# Tuning a minibinder against a Flavobacterium TonB C-terminal domain-containing protein

The target is a TonB C-terminal domain-containing protein from Flavobacterium.

Target sequence: MKKILFIVLAFFAMQFTHAQAPLSSIIPIPFEIVENQPIFPGGNNEFIKFVGKNFKTPDDENFTGGLLKVTFVIETDGTISDVKILKDIGYGSVAEIKRVLSLCPKWTPGIQNDKPVRVIYTLPVNIRV

Starting minibinder: SAEFIIFAPDVSVDILKDKLAKGKDRDVAEEYLARLKTFKEELSKEEDEDAKKLEKTVIKKIEELEKALKENQ

The predicted pose of the binder on its target:
Amino acid sequence: MKKILFIVLAFFAMQFTHAQAPLSSIIPIPFEIVENQPIFPGGNNEFIKFVGKNFKTPDDENFTGGLLKVTFVIETDGTISDVKILKDIGYGSVAEIKRVLSLCPKWTPGIQNDKPVRVIYTLPVNIRV
Amino acid sequence: SAEFIIFAPDVSVDILKDKLAKGKDRDVAEEYLARLKTFKEELSKEEDEDAKKLEKTVIKKIEELEKALKENQ
Repeated sequence: MKKILFIVLAFFAMQFTHAQAPLSSIIPIPFEIVENQPIFPGGNNEFIKFVGKNFKTPDDENFTGGLLKVTFVIETDGTISDVKILKDIGYGSVAEIKRVLSLCPKWTPGIQNDKPVRVIYTLPVNIRV
Repeated sequence: SAEFIIFAPDVSVDILKDKLAKGKDRDVAEEYLARLKTFKEELSKEEDEDAKKLEKTVIKKIEELEKALKENQ
């Protein structure tokens, strides 16, 4: 009797699998794929203007420009996180783009299947001197 | 003085198909295809139903872009 009860309890425990985390909490969806894209206040053109107005170009005579490429995540609450560098140009530009992104107002989050989702944005910054 | 240009990638499959038909941006299309394939691989590791649905969408986009790259060689 007790051994049968333990077998039944163990069977029920085996039926309790760990719930998979929702897509929104694990894998950010690329900006260009998500059903409803995150929206910077005033739209994408305002985001581009925001970066351009706030990004301070390196003040070093040896700087010849280049392509700075970063990714960041727009979280389900509209905040920016997880800034990663894909292509560095040096001259403090990584710290500078991180500073600029830290100044973002909250975005409208992306939506997938009627749910807020994490979205990854790829930002190329081409700097000319 | 330094000047800079910021742009978001214009990378929808429909836009890239149009660019490829005009003989433009093959390198951009190939980079985007690589990103889609990487994202598909990450999705394939998830058992979540929303991830499975999205994986099907991503596979369709990969196939569309591969077809466009082949047709415009």

All structures and outcomes here are computed predictions, and none has been verified by measurement.

## L36F/F39M

Both substitutions fall in helix 2 of the starting binder, our first template, which has no reliable placement on the target. The predicted interaction loses strength against the template. The variant cannot be placed either, so there are no contacts to explain why.

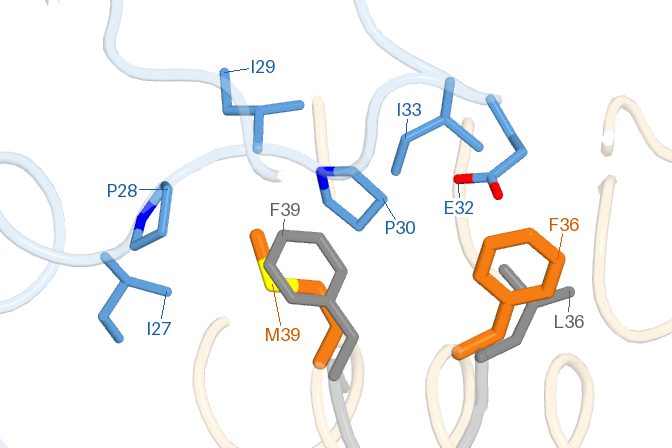
L36F and F39M near target I27, I29, P30 and I33, with old side chains gray, new ones orange and target residues blue. In every panel, a dashed line is a polar contact in that particular model; the text counts only contacts that most of the models share.

## E3D/F7T/A8S/P9G

These change the binder's strand 1 and the following loop, where no contacts can yet be assigned. Predicted binding improves, and this becomes the template.

A defined pose appears: binder D3 pairs its backbone with target R128, and the G9 backbone hydrogen-bonds to target Y121. Binder T7 rests against target P124, while S8 grazes target N44 and Y121. Removing proline may free the loop to follow the target strand, though no substitution is isolated.

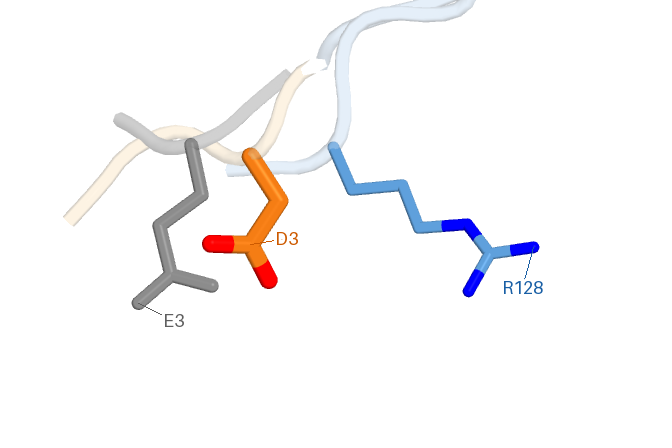
E3D beside target R128.

## S1T/A2Q

At the start of the binder's strand, S1 brushes target R128 and A2 lies against target T57. The modeled pair appears to leave binding unaffected, so the template stays.

Binder T1 also grazes target V129, and Q2 adds a hydrogen bond to the target P58 backbone. Binder R35 loses its bond to target T122, perhaps cancelling any gain.

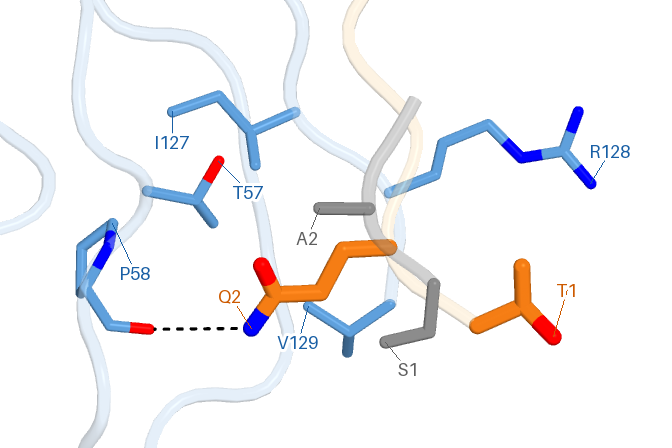
S1T and A2Q near target T57, P58, R128 and V129.

## E31H/D50E

Binder E31 in helix 2 and D50 in helix 3 form salt bridges with target K69 and K115, respectively. E31H/D50E is a predicted loss for binding.

The pose becomes uncertain. Histidine removes a negative charge, while glutamate keeps one but moves it outward, and either could disturb a bridge.

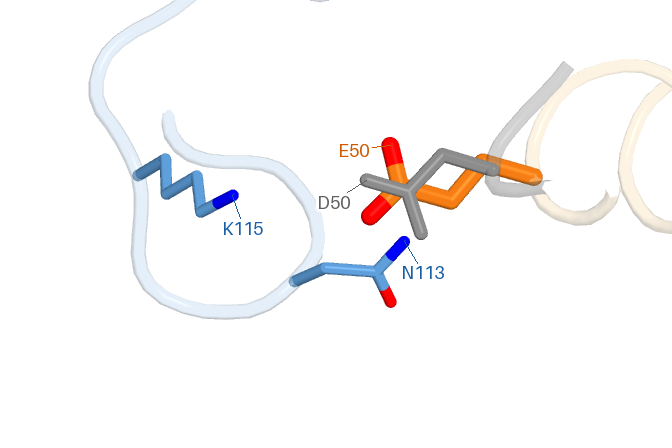
D50E near target N113 and K115.

## D3Y/L36F/F39Y/L43G

Binder D3 pairs with the target R128 backbone. Along helix 2, L36 meets target I33, F39 covers target I27, I29, P30 and I33, and L43 meets target L23. Per the model, these substitutions probably leave recognition intact, and they are not kept.

Binder Y3 retains the pairing and leans on target R128, F36 extends to target P30 and E32, and Y39 bonds to the target I27 backbone. But G43 has no lasting contact, and binder R35 loses its salt bridge to target E32. Gains and losses seem to balance.

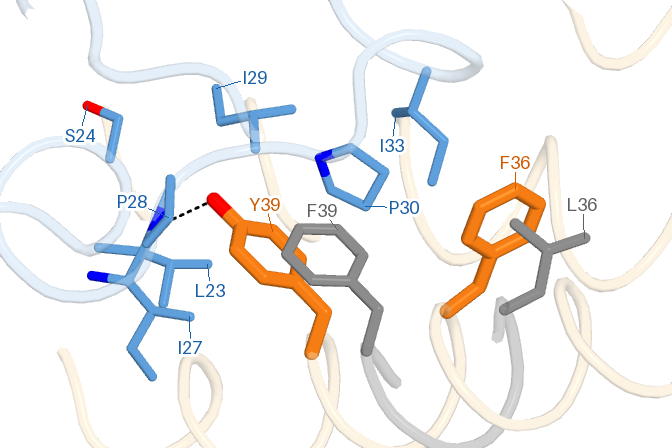
L36F and F39Y against target I27, P28, I29, P30 and I33.

## A2E/E31P

Binder A2 sits against target T57, and E31 pairs with target K69. This variant's computed interaction is weaker than the template's.

No dependable pose remains. Proline removes the bridging charge and may distort helix 2, although the new charge at position 2 could also contribute.

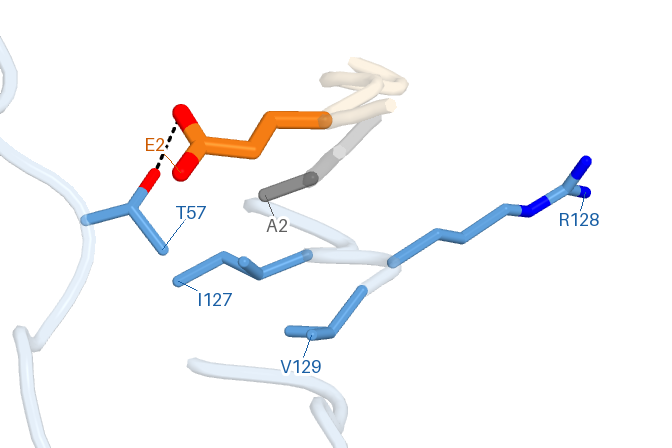
A2E near target T57, I127 and R128.

## F4E/L54I

Binder F4, just past the strand, nestles against target F55, V125 and I127, while L54 in helix 3 touches target I29. With F4E/L54I, predicted binding suffers.

The binder no longer docks convincingly. A carboxylate facing a hydrophobic patch is the likelier cause, but the isoleucine cannot be cleared.

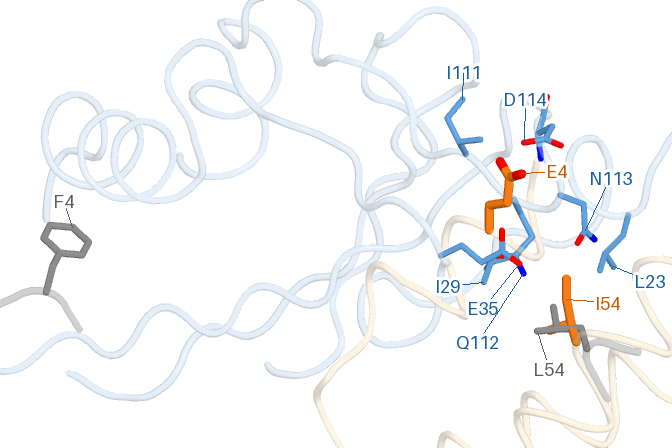
F4E and L54I overlaid on the template's pose, with target L23, I29, I111 and Q112.

## I6D/F39M

Binder loop residue I6 contacts target I48 and V51, and F39 covers target I27, I29, P30 and I33. The modeled change appears to enhance binding and is carried forward.

The pose shifts. Binder D6 pairs with the target N126 backbone and forms a salt bridge with target R128, while M39 holds target I29 and P30. Binder F4 leaves its hydrophobic patch to pair with target R128. The new strand register may account for the gain, though methionine's share is unknown.

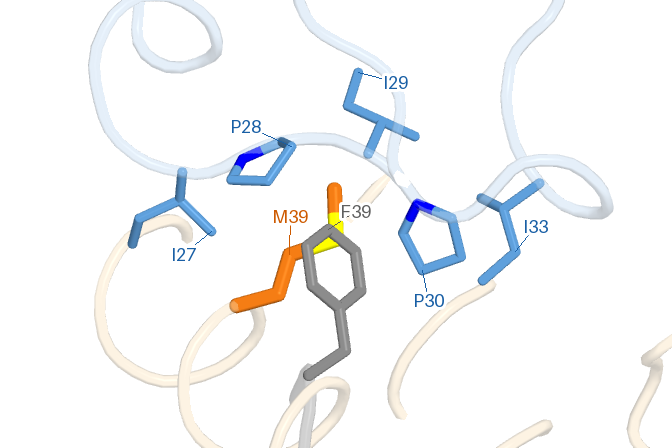
F39M beside target I27, I29, P30 and I33.

## D3L/T7W

In this template, binder D3 touches target T57, and T7 sits against target I48 and L123. D3L/T7W is a large predicted loss for binding.

The placement becomes unreliable. Position 3 accepted tyrosine in an earlier pose, so I suspect that tryptophan is too bulky for the loop.

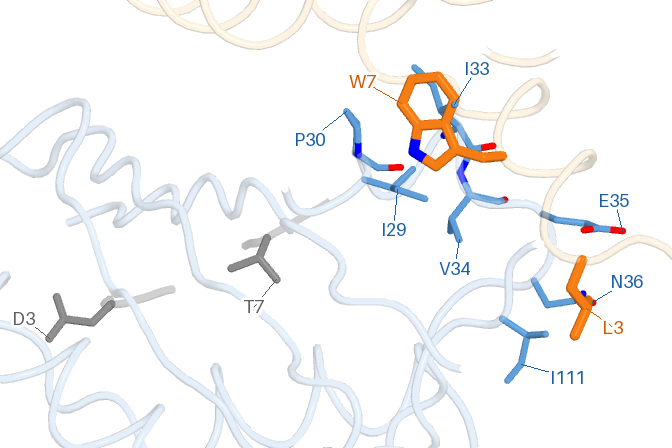
D3L and T7W overlaid on the template's pose, with target I29, P30, I33 and V34.

## Y32L/R35M

In helix 2, binder Y32 lies on target P30 and E32, hydrogen-bonding to the latter, and R35 touches target I120. Per the model, the pair probably enhances recognition, and it joins the template.

The pose moves again. Binder L32 keeps the packing without the hydrogen bond, and M35 joins it on target P30. Binder E31 bridges to target K69 and V11 reaches target E32 and Q37, while F4 loses its backbone pairing. Nonpolar side chains plausibly suit the proline ring.

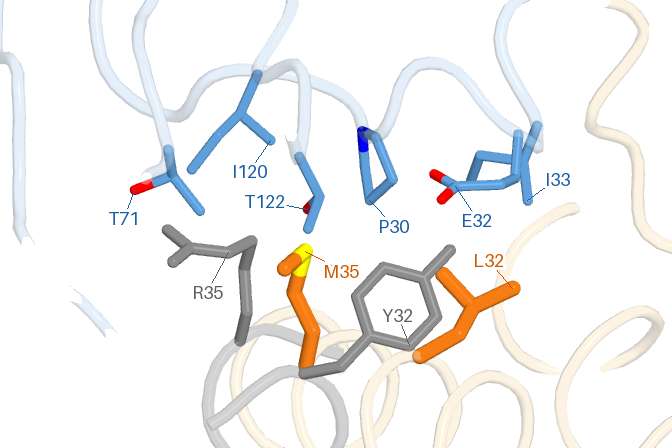
Y32L and R35M around target P30, E32 and I120.

## S12N/E46I

Both are binder loop positions: S12 skims target E32, and E46 leans on target L23. The predicted interaction gains strength over the template, and both substitutions are kept.

The contacts change little, with binder N12 lightly touching target E32 and Q37 and I46 still on target L23. Isoleucine is presumably a better neighbor for that leucine than a charged glutamate.

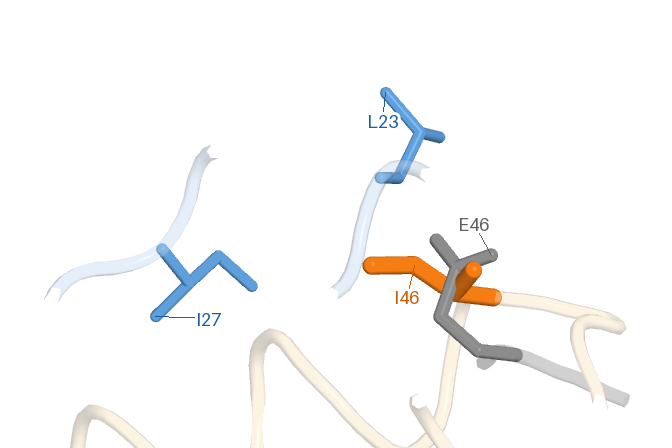
E46I beside target L23 and I27.

## D50M/A51T

In helix 3, binder D50 bridges to target K115, and A51 just reaches target S24. Here predicted binding suffers badly.

The pose is no longer defined. Methionine cannot make the salt bridge, and β-branched threonine may strain the helix. Together with the D50E variant, this suggests a preference for aspartate, although neither changes it alone.

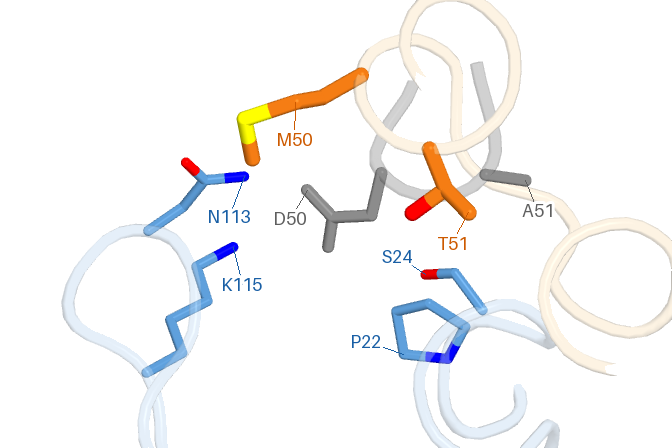
D50M and A51T overlaid on the template's pose, with target S24, N113 and K115.

## F4L/N12A/M35L/D48S

Binder F4 now only grazes target N126 and I127, as N12 does target E32 and Q37. Binder M35 rests on target P30, and loop residue D48 contacts target P22 and hydrogen-bonds to target S24. As modeled, this set appears to impair binding severely.

With no trustworthy pose, the cause stays open. Reduced nonpolar packing or a disturbed hydrogen bond could each play a part.

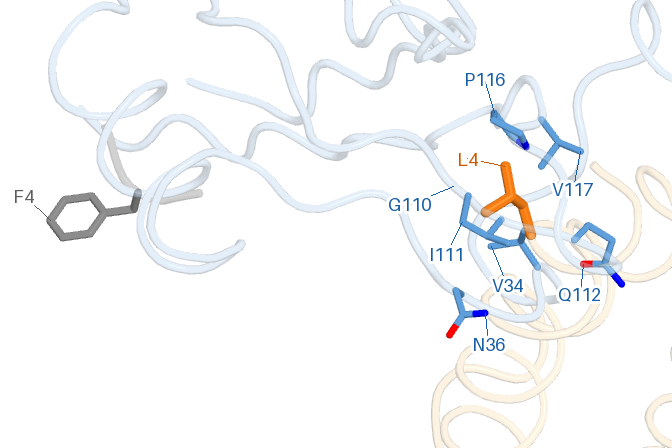
F4L overlaid on the template's pose, with target V34, I111, Q112 and P116.

## A2L/D6G/V11T

Binder A2 makes only glancing contact with target T57 and R128, as D6 now does with target P124. Loop residue V11 touches target E32 and bonds through its backbone to target Q37. The combination is a predicted gain for binding and becomes the template.

Binder L2 reaches target F55 and I127, G6 skims target T122 and P124, and T11 stays on target E32. Binder S1 now pairs with target R128, D3 meets target N126, and F4 meets target V51. Leucine may anchor the strand while glycine lets the loop adjust, outweighing lost backbone bonds at binder positions 11 and 13.

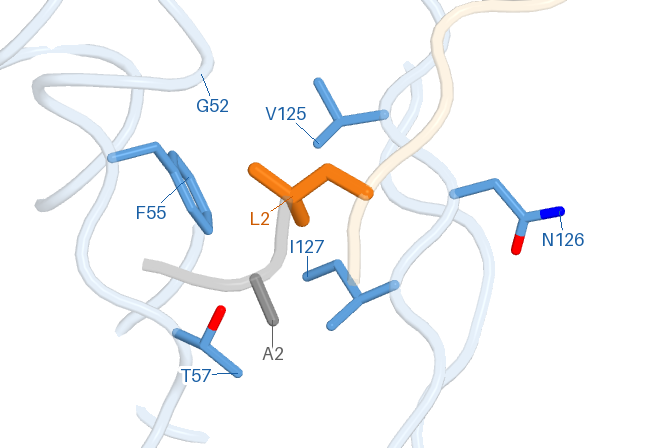
A2L near target F55, V125 and I127, with the previous binder overlaid on the variant's pose.

## L2I/E42D

Binder L2 lies against target F55 and I127, and E42 in helix 2 against target I27. Per the model, recognition probably stays intact, and the template is unchanged.

Binder I2 keeps target F55, while the shorter D42 scarcely reaches target I27. Backbone bonds return at binder positions 11 and 13, possibly compensating for the thinner packing.

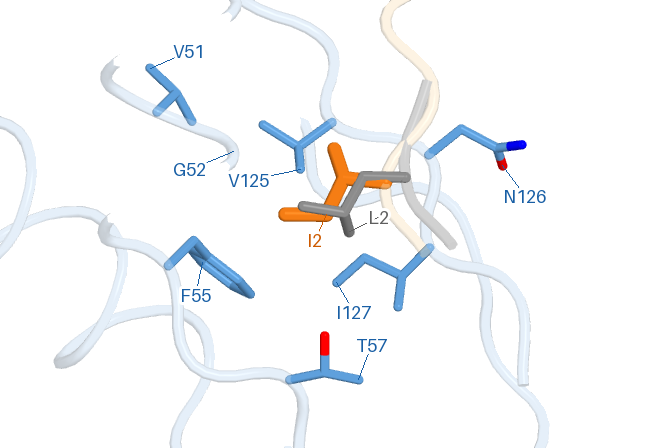
L2I near target F55, V125 and I127.

## M39T/E42K

Binder M39 spans target I27, I29 and P30, and E42 also touches target I27. The variant keeps the template's predicted strength and is not adopted.

Binder T39 retains only target P30, which binder L36 now contacts too, and K42 still lies on target I27. The tolerated charge reversal suggests that position 42 works through its aliphatic stem.

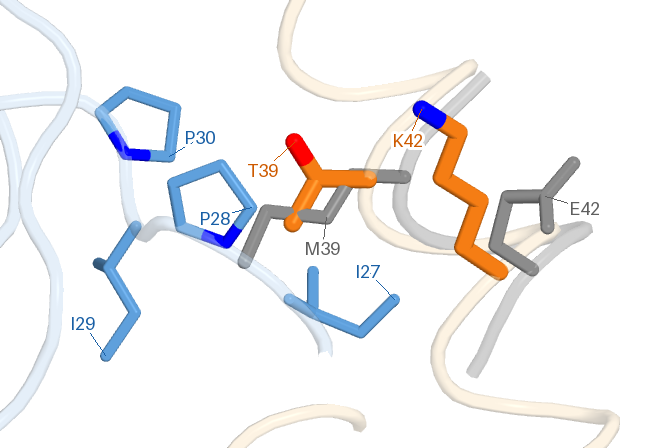
M39T and E42K along target I27, P28, I29 and P30.

## D48Q/K61I

Binder D48 now brushes target L23, and K61 in helix 3 rests on target I33. Predicted binding is essentially unaffected, so the template stands.

Binder Q48 hydrogen-bonds to the target A21 backbone, and I61 keeps target I33. A probably exposed hydrogen bond may add little, since water competes for it.

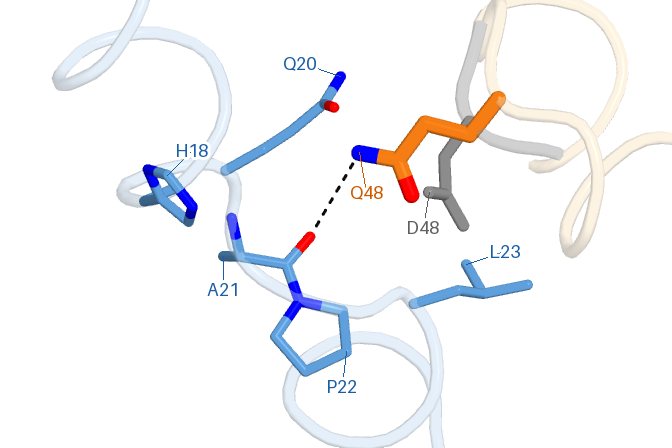
D48Q near target A21, P22 and L23.

## L2T/K61M

Binder L2 contacts target F55 and I127, and K61 contacts target I33. The modeled pair appears to impair binding.

Binder M61 preserves its contact, but T2 leaves target F55 and only skims target T57, I127 and R128. Binder T7 and S8 also lose bonds to target Y121 and T122, respectively. Since isoleucine is tolerated at both positions, the small, polar threonine is the likelier cause.

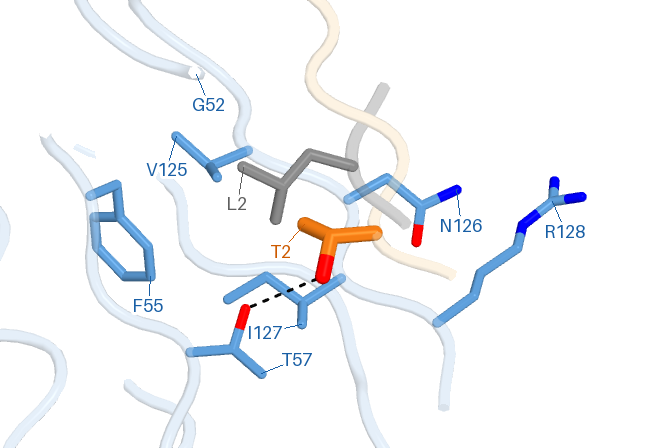
L2T near target F55, T57, I127 and R128.

## S8L/E42W

Binder S8 tucks against target F31 and Y121 and hydrogen-bonds to target E32 and the T122 backbone. Binder E42 lies on target I27. S8L/E42W is a large predicted loss for binding.

Binder W42 keeps its contact, whereas L8 moves to target I48, L123 and P124, its backbone bonding to target N44. Binder T7 and D10 lose their hydrogen bonds to target Y121 and N44, respectively. Leucine probably cannot occupy serine's small polar site and displaces the loop, though tryptophan may contribute.

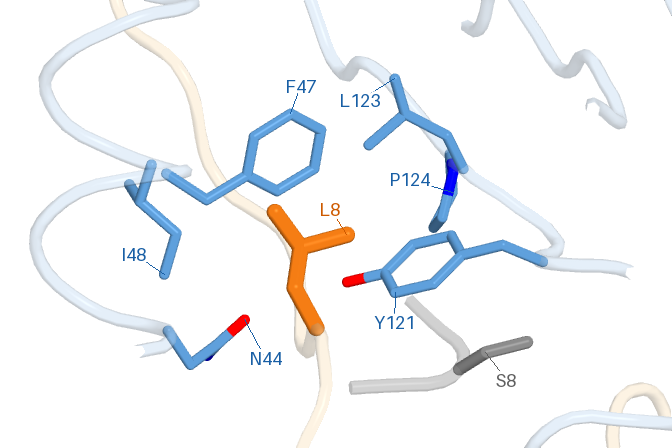
S8L near target N44, I48, Y121 and L123, with the previous binder overlaid on the variant's pose.

## What the predictions favor

The best design is the A2L/D6G/V11T variant, predicted to bind far better than the start and with a confidently modeled interface. Altogether it carries A2L/E3D/I6G/F7T/A8S/P9G/V11T/S12N/Y32L/R35M/F39M/E46I.

Final sequence: SLDFIGTSGDTNVDILKDKLAKGKDRDVAEELLAMLKTMKEELSKIEDEDAKKLEKTVIKKIEELEKALKENQ

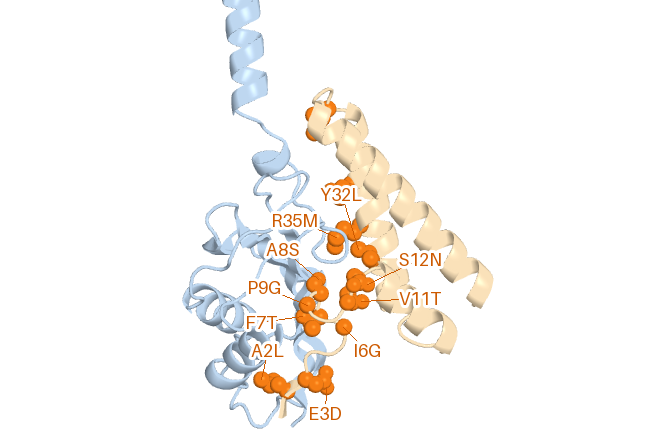
The final complex, with the target pale blue, the binder pale orange and side chains that differ from the start as orange spheres.

Every variant changes several residues, so single-position preferences are inferences. The predictions favor a binder strand whose backbone pairs with target N126 and R128. Beside that pairing they favor hydrophobic anchors: leucine or isoleucine at binder position 2 against target F55, and phenylalanine at 4 against target I48, V51, G52 and V125. The following loop does best with small or polar residues, with binder T7, S8, G9 and D10 hydrogen-bonding among target Y121, T122, E32 and N44.

The target stretch from L23 to I33 favors a largely nonpolar face, supplied by binder L32, M35, L36, M39, L43, I46 and L54. Binder positions 39, 42 and 61 tolerate some variety. Acidic side chains at binder 31 and 50 complement target K69 and K115, with aspartate apparently preferred at 50.

The predictions argue against bulky residues at binder positions 7 and 8, a charge at 4, a small polar residue at 2, proline within helix 2, and giving up either salt bridge.